# Minibinder design against an actinomycete dehydrogenase-like protein

The site poses a problem of mixed chemistry. Exposed aliphatic and aromatic side chains lie among lysines, arginines and acidic residues, so a binder has to cover nonpolar surface while accommodating the charges around it. The target is an NADP-dependent 3-hydroxyisobutyrate dehydrogenase-like protein from Actinomycetes, possibly a single domain of it, and the binder is an 84-residue, four-helix miniprotein. All structures and binding effects here come from calculation, not experiment.

Target sequence: MVGGDDRTYARVEPILRVLGKPTHIGANGQGLALKLAINISLAVQMLALSEGLLLADRSGVDRKLALQVMTESAIGSPMLKARAPLVLQLPDEAWFEIRLMQKDVDLALDLGRSLGVPLPSTISADEVLAVARTLGFARRDIAAFFAVLDQLTSDR

Starting binder: SWIDAFLEFYKGLDDHEKIVAVPQLQEVVVNAIDEIIKDEEKKQEYMRIAFKAYNGFLESDDEGEKEEYVKIILEVLQEVLDES

This is the structural model for those sequences.
């Protein structure tokens, strides 16, 4: 019925069909919890990628090769693959700042405490985020975990 | 436009439905960029725009701002699909 771009509509219609059905996926109040779950997964994944990359780098594996292998393997994701170029070359303008991620991580840790949900990897990510802020990375992209770890390893 | 139609549907969702739907939309957009855009510089620029809008949606407390971020994500999808 909508005029204009028939090709574009056909490609997005499957999305609209899913969203257009009156599907209630969660209970009241679960939107914030899901947002926090998404973002702590992002933080932990970026940290894990950075740790693995630094380990490979210091073992003599080429950084670009190691990053490519990790992000294109079964452990990779569209998110990690899209952000991979930023790990080796941090952008001047962050896509998502470390200080904003730390805010979400703090909220998630508070929620976990109130619900009795253990979040051990999120605690570790929070500690690295705090170090990153101390080192002056607060306004840099969350891809900066690698640079933070690399700096800590180089500083005696 | 289909973007306007999506935005009307989006405005009818409650908060937790929005937080489910928008990540699904973002995944579709990221996959489309990755599959369709072959120039690495252009690919990275589309990814930057899509992720900044997505993160803005997640972080904003204002529904008008959230709607604008969703519109940006949809516009990226439109532009990427037009290149194929």
């Amino acid at each position: 019925m909508v005029g204009g771009d028939d090709r574009t509509y056909a490609r997005v219609e499957p999305i609209l069909r899913v969203l257009g059905k009156p599907t209630h996926i969660g209970a009241n109040g679960q939107g914030l919890a899901l947002k926090l779950a998404i973002n702590i997964s992002l933080a932990v994944q970026m940290l894990a990628l950075s740790e693995g990359l630094l380990l490979a780098d210091r073992s003599g594996v080429d950084r670009k090769l190691a990053l490519q292998v990790m992000t294109e393997s079964a452990i990779g994701s569209p998110m990690l693959k899209a952000r991979a170029p930023l790990v080796l070359q941090l952008p001047d303008e962050a896509w998502f700042e470390i200080r904003l991620m730390q805010k979400d991580v703090d909220l998630a840790l508070d929620l976990g405490r109130s619900l009795g949900v253990p979040l051990p990897s999120t605690i570790s990510a929070d500690e690295v985020l705090a170090v990153a802020r101390t080192l002056g990375f607060a306004r840099r992209d969350i891809a900066a975990f690698f640079a933070v770890l690399d700096q800590l390893t180089s500083d005696r | 436009s289909w973007i306007d139609a999506f935005l009307e549907f989006y405005k009818g969702l409650d908060d937790h439905e929005k937080i489910v739907a928008v990540p699904q939309l973002q995944e579709v957009v990221v996959n489309a960029i990755d599959e369709i855009i072959k120039d690495e510089e252009k690919k990275q620029e589309y990814m930057r725009i899509a992720f900044k809008a997505y993160n803005g949606f997640l972080e904003s407390d204002d529904e008008g701002e959230k709607e604008e971020y969703v519109k940006i994500i949809l516009e990226v999808l439109q532009e990427v699909l037009d290149e194929s």

In the starting model, binder helix 2 lies against target G31, L34, K35 and I38. Helix 3 crosses target M79 and A82 and the loop carrying E93, W95 and F96, while helices 1 and 4 meet the target's N-terminal region. Every substitution is in the binder, and each trial is made from and compared with the current lead, which is initially the starting design.

Trial 1. I19V shortens a helix 2 side chain that rests against target G31, L34 and K35. The substitution is predicted to be tolerated, with no clear gain, and the current lead is unchanged. Valine keeps G31 and L34 but no longer reaches K35, suggesting that isoleucine's extra carbon contributes little.

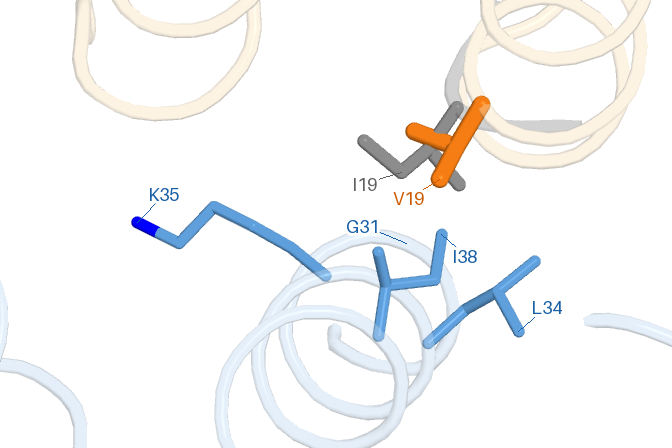
I19V beside target G31, L34, K35 and I38, with the old side chain in gray, the new one in orange and target residues in blue. Only one of the repeated predictions is pictured each time, with dashes for its possible hydrogen bonds; the description keeps to bonds found in a majority of the models.

Trial 2. I19V+Q44V+R48P combines the same shortening with two substitutions in helix 3, where binder Q44 and R48 both touch target W95 and R48 forms a salt bridge with target E93. Predicted affinity decreases, and the set is dropped. No reliable binding arrangement emerges. Since I19V alone is neutral, suspicion falls on the other two, particularly proline, which removes the positive charge and tends to disrupt a helix.

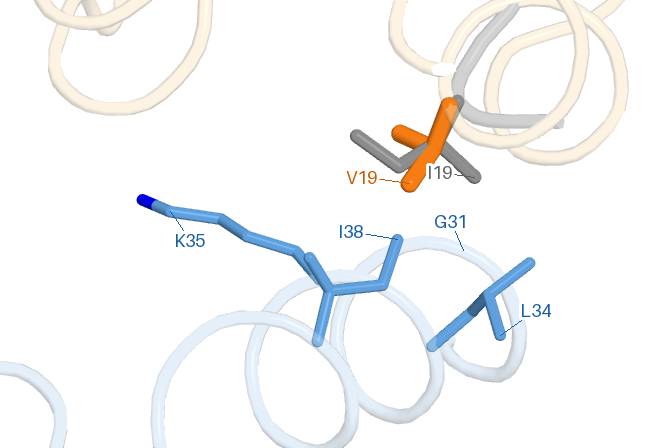
I19V in trial 2, with target G31, L34, K35 and I38.

Trial 3. I72T places a polar side chain at a helix 4 position that has no persistent contact with the target. The calculation shows no real preference, so the current lead stays. Threonine also stays clear of the target, which probably explains the indifference. Elsewhere, binder K52 gains contact with target E93, and binder L81 loses its backbone hydrogen bond to target R11.

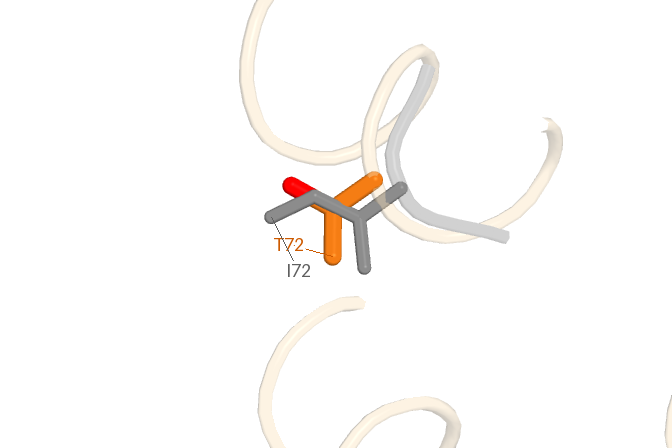
I72T, with no target residue near enough to draw.

Trial 4. L58M alters a helix 3 residue that lies against target K35 and hydrogen-bonds to it through the backbone. This is predicted to be advantageous, and the variant becomes the current lead. Methionine keeps both interactions, and neighboring binder E59 gains a salt bridge with target K103, although binder H16, V20 and P23 lose contacts with target G26, I25 and I38, respectively. A flexible, nonpolar chain may fit better along the lysine's hydrocarbon stem, but the contacts alone do not settle the reason.

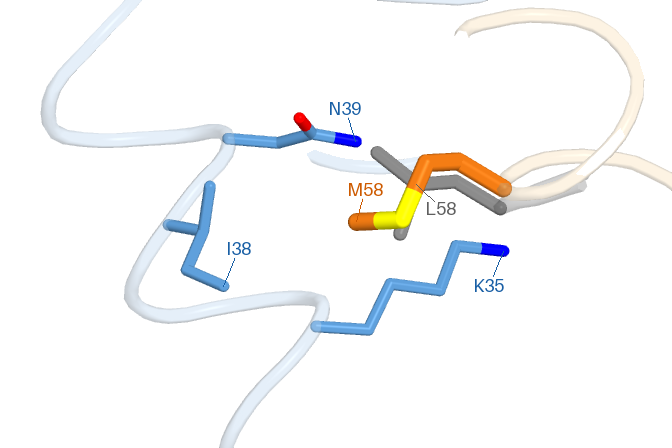
L58M near target K35, I38 and N39.

Trial 5. H16Q+F51E+M58Q changes binder H16, which grazes target I25 and G31; F51, which sits on target A82 and W95; and M58, beside target K35. The combination is strongly disfavored by the calculation and is discarded. The binder's position can no longer be predicted reliably. Putting a carboxylate against a nonpolar patch is a plausible cause, as is making position 58 polar, but their effects cannot be separated.

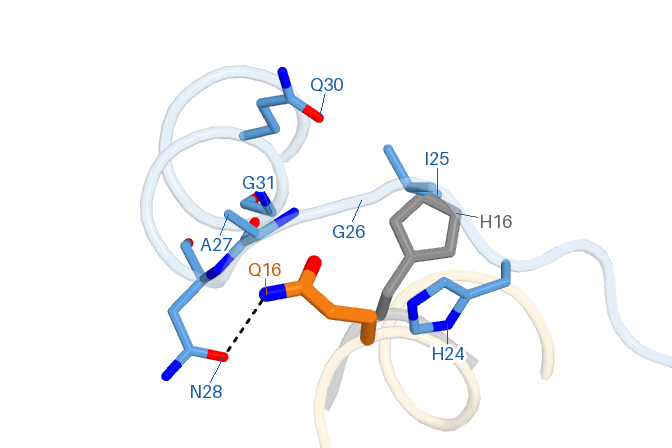
H16Q beside target H24, I25, G26, Q30 and G31.

Trial 6. A5I+R48M+M58Y replaces binder A5, in marginal contact with target M1; R48, lying on target W95; and M58, against target K35. Predicted affinity decreases sharply, and the current lead is retained. There is no dependable model of the complex to inspect. A rigid ring may be hard to accommodate at position 58, though either accompanying substitution could contribute.

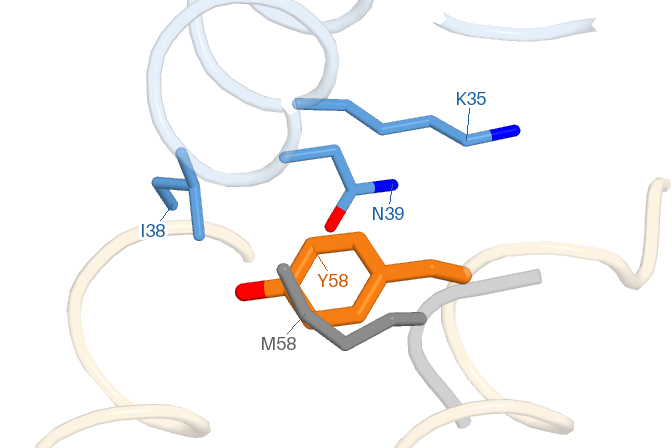
M58Y with target K35, I38 and N39.

Trial 7. V28I+N55K+E59K enlarges binder V28, which touches target I15, and adds two lysines to helix 3. There, binder N55 hydrogen-bonds to the backbone of target W95, and E59 pairs with target K35 and K103, hydrogen-bonds to N39 and lies near the like-charged D104. Both N55 and E59 also touch target F96. The set is expected to hurt severely and is not kept. With no well-defined complex, the explanation is tentative: added positive charge near the target's lysines probably turns attraction into repulsion.

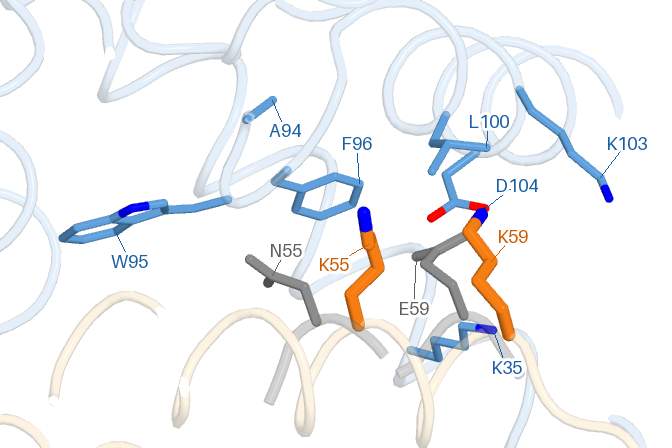
E59K and N55K among target K35, W95, F96, K103 and D104.

Trial 8. K52M removes the charge from a helix 3 residue that forms a salt bridge with target E93 and leans on target W95. The calculation disfavors it, so lysine stays. Methionine only brushes target A94 and W95. The likely cost is giving up the salt bridge while also failing to maintain close contact with the tryptophan.

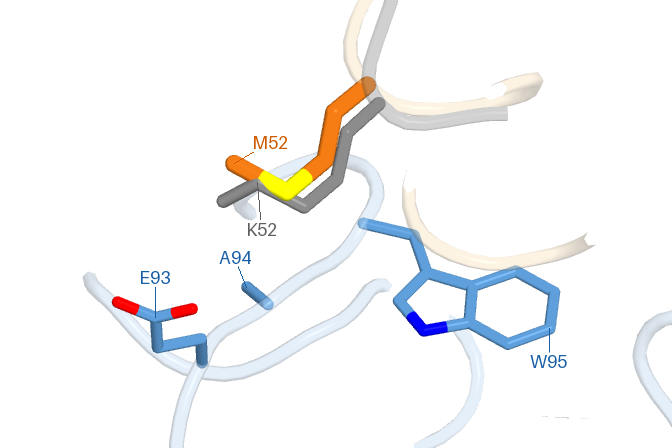
K52M beside target E93, A94 and W95.

Trial 9. M58W puts the largest aromatic side chain where methionine meets target K35. It is predicted to be highly damaging and is rejected. The model cannot place the binder with confidence. Because this substitution is made alone, the effect belongs to position 58, where the space near target K35, I38 and N39 probably cannot accept a broad, rigid ring. That would also fit the tyrosine variant in trial 6.

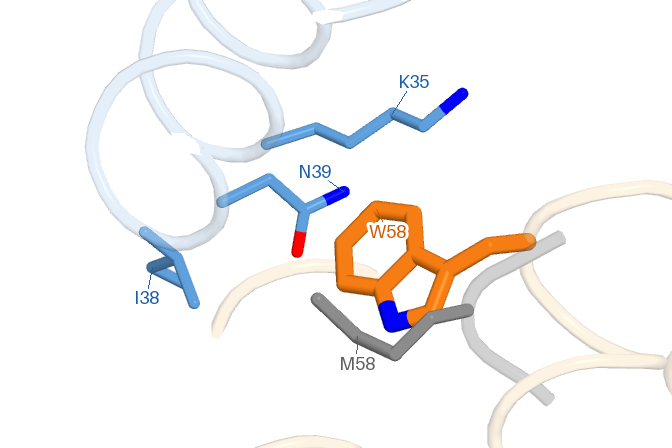
M58W near target K35, I38 and N39.

Trial 10. A21L+V30I+E59L enlarges binder A21 and V30, which touch target L19 and P78, respectively. It also removes the E59 carboxylate that engages target K35, N39 and K103. Predicted affinity decreases, leaving the current lead in place. The two helix 2 positions keep their partners, leucine 59 contacts target F96 and L100, and binder F51 picks up target R83. The added nonpolar contact seems not to repay the lost polar network, although E59L is not tested alone.

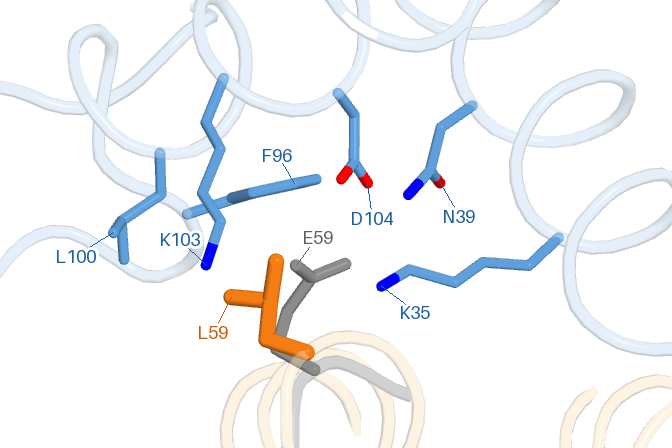
E59L among target K35, N39, F96, L100, K103 and D104.

Trial 11. K52L offers a branched, nonpolar replacement for the lysine that contacts target E93 and W95. It is predicted to be tolerated without clear benefit and is not carried forward. Leucine loses the salt bridge but stays against W95. Binder D34 and F51 gain contact with target K81 and R83, while binder E59 loses its pairing with target K103. Taken with K52M, this suggests that the charge at position 52 is dispensable provided the side chain still covers the tryptophan.

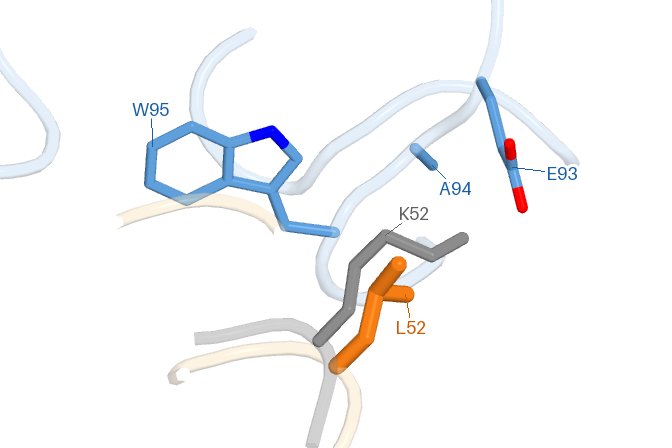
K52L beside target E93, A94 and W95.

Trial 12. A5I+I19F+A21I adds bulk at binder A5, which skims target M1; I19, on target G31 and L34; and A21, on target L19. Predicted affinity is about unchanged, as is the choice of current lead. Isoleucine 5 makes no lasting contact, phenylalanine 19 extends to target K35, and isoleucine 21 keeps its partner. Small gains elsewhere include a restored hydrogen bond from binder H16 to the backbone of target G26. Position 19 appears to have room for a ring, but extra bulk across these sites brings no net benefit.

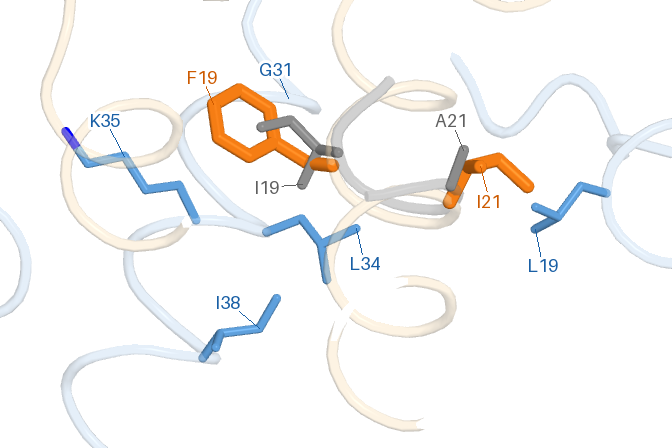
I19F and A21I with target L19, G31, L34, K35 and I38.

Trial 13. H16L+I19V+M47F changes binder H16, loosely touching target I25 and G31; I19, against target G31 and L34; and M47, against target A82 and W95. The combination is strongly favored by the calculation, and all three substitutions enter the current lead. Leucine 16 settles against target G26, Q30 and L34, valine 19 contacts G31, L34 and K35, and phenylalanine 47 keeps A82 and W95. Leucine may cover the glycine-rich surface better than histidine, and phenylalanine may suit the neighboring tryptophan. I19V is neutral alone in trial 1, so the other two are the likelier contributors, in unknown proportion.

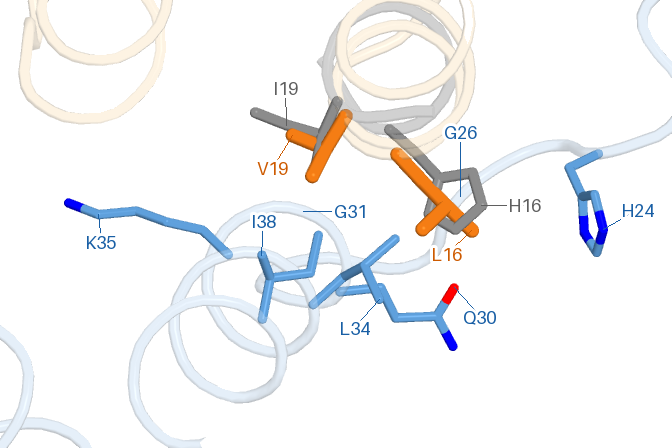
H16L and I19V beside target G26, Q30, G31, L34 and K35.

Trial 14. D14N+E27G+N55G neutralizes binder loop residue D14, which touches target I25 and hydrogen-bonds to the backbone of G26. It also removes the side chains of binder E27, which has no stable target contact, and N55, which engages the target's W95 backbone and F96. The set is expected to help and is adopted as the current lead. Asparagine 14 bonds to the backbone of target I25, glycine 27 remains out of contact, and glycine 55 only grazes F96. Binder E17 and P23 gain target I25 and I38, while binder F9 and E17 lose target G20 and P22. A neutral amide may suit this stretch of backbone, or the glycines may let the helices resettle; the trial does not distinguish these possibilities.

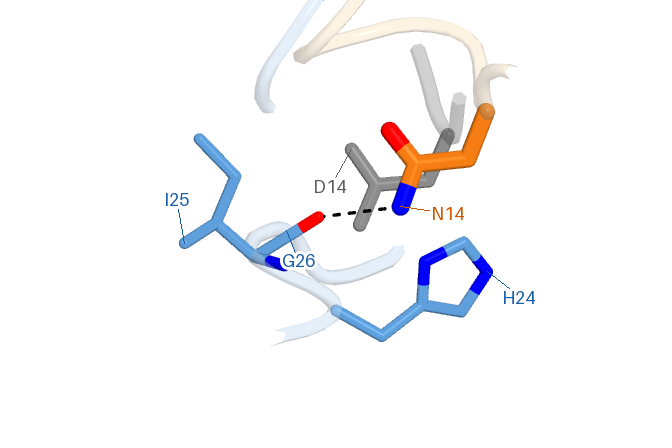
D14N next to target H24, I25 and G26.

Trial 15. N14D+V19I+M58L restores three starting residues. In the current lead, binder N14 bonds to the target's I25 backbone, V19 touches target G31, L34 and K35, and M58 contacts target K35 and I38. Predicted affinity decreases steeply, and the reversions are discarded. Aspartate 14 makes only glancing contact with target H24, I25 and G26, isoleucine 19 keeps the same partners, and leucine 58 loses I38. Binder E17, R48 and E59 also lose interactions with target I25, E93 and N39, respectively. Positions 14 and 58 are the likelier causes, consistent with trials 14 and 4.

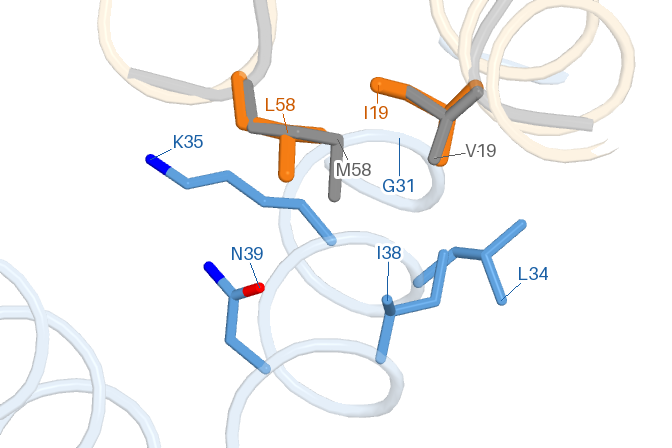
V19I and M58L with target G31, L34, K35, I38 and N39.

Trial 16. E17M+V19Q+L77H replaces binder E17, which touches target L19 and I25 and hydrogen-bonds to H24 and the I25 backbone. It also changes binder V19, on target G31, L34 and K35, and L77, which skirts target T8 and V12. This is predicted to be damaging, so the current lead stands. Methionine 17 retains only target L19, glutamine 19 keeps its neighbors, and histidine 77 meets target R11. Binder L16, M58 and E59 each lose a contact as well. Lost hydrogen bonds at position 17 and a polar amide against target L34 are both plausible costs.

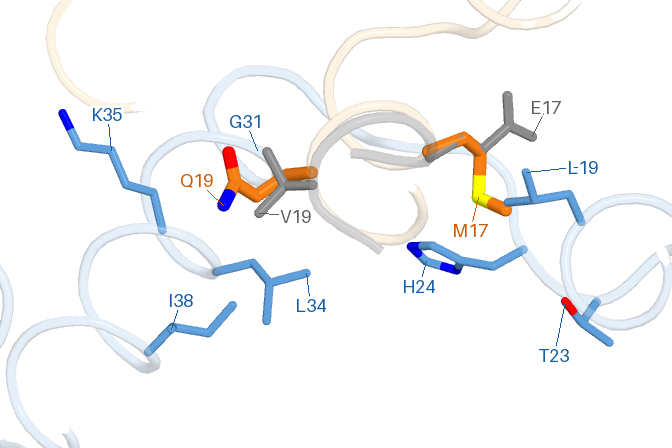
V19Q and E17M with target L19, H24, G31, L34 and K35.

Trial 17. W2F shrinks a helix 1 aromatic residue that rests on target G4 and T8. The substitution is predicted to be tolerated, with no advantage, and tryptophan is retained. Phenylalanine makes no sustained target contact, and binder F6 and L81 lose target L16 and R11, respectively. This edge of the interface apparently contributes little.

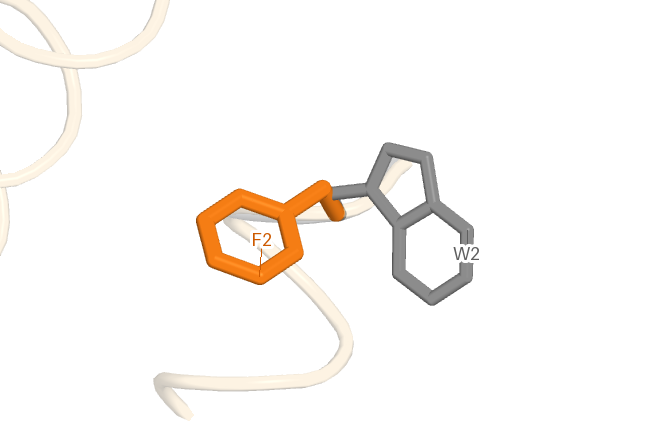
W2F, with the old binder laid onto the new pose and no target residue close enough to draw.

The best design overall is the one from trial 14, carrying D14N+H16L+I19V+E27G+M47F+N55G+L58M. It is strongly favored over the starting design by the calculation, and its interface is predicted with confidence.

Final binder: SWIDAFLEFYKGLNDLEKVVAVPQLQGVVVNAIDEIIKDEEKKQEYFRIAFKAYGGFMESDDEGEKEEYVKIILEVLQEVLDES

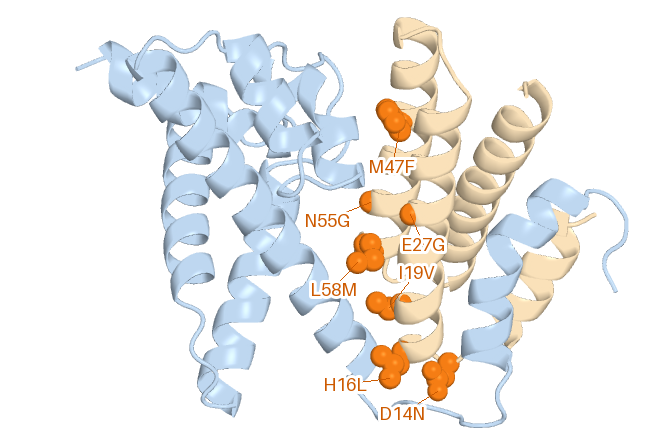
The whole final complex, with the target in pale blue, the binder in pale orange and the side chains that differ from the start as orange spheres.

The predictions favor nonpolar coverage of two target patches. Over target G31, L34, K35 and I38, they favor leucine at binder position 16, a nonpolar residue of fairly flexible size at 19, and methionine at 58. Over target M79, A82 and W95, they favor phenylalanines at binder 47 and 51, with lysine or leucine at 52 maintaining contact with the tryptophan.

Around these patches, the favored design uses polar side chains matched to their partners. Binder N14 and E17 hydrogen-bond to the target's H24–I25 segment, binder R48 pairs with target E93, and binder E59 engages target K35, N39 and K103. Binder positions 2 and 72 appear to matter little.

The predictions argue most directly against tryptophan at binder position 58 and methionine at 52. They also suggest avoiding proline within helix 3, an acid at 51, a polar residue at 19 or 58, and loss or reversal of the negative charge at 59. These last cautions, like the preferences at 14, 16, 17, 47, 48 and 51, rest on combined substitutions and are less certain position by position.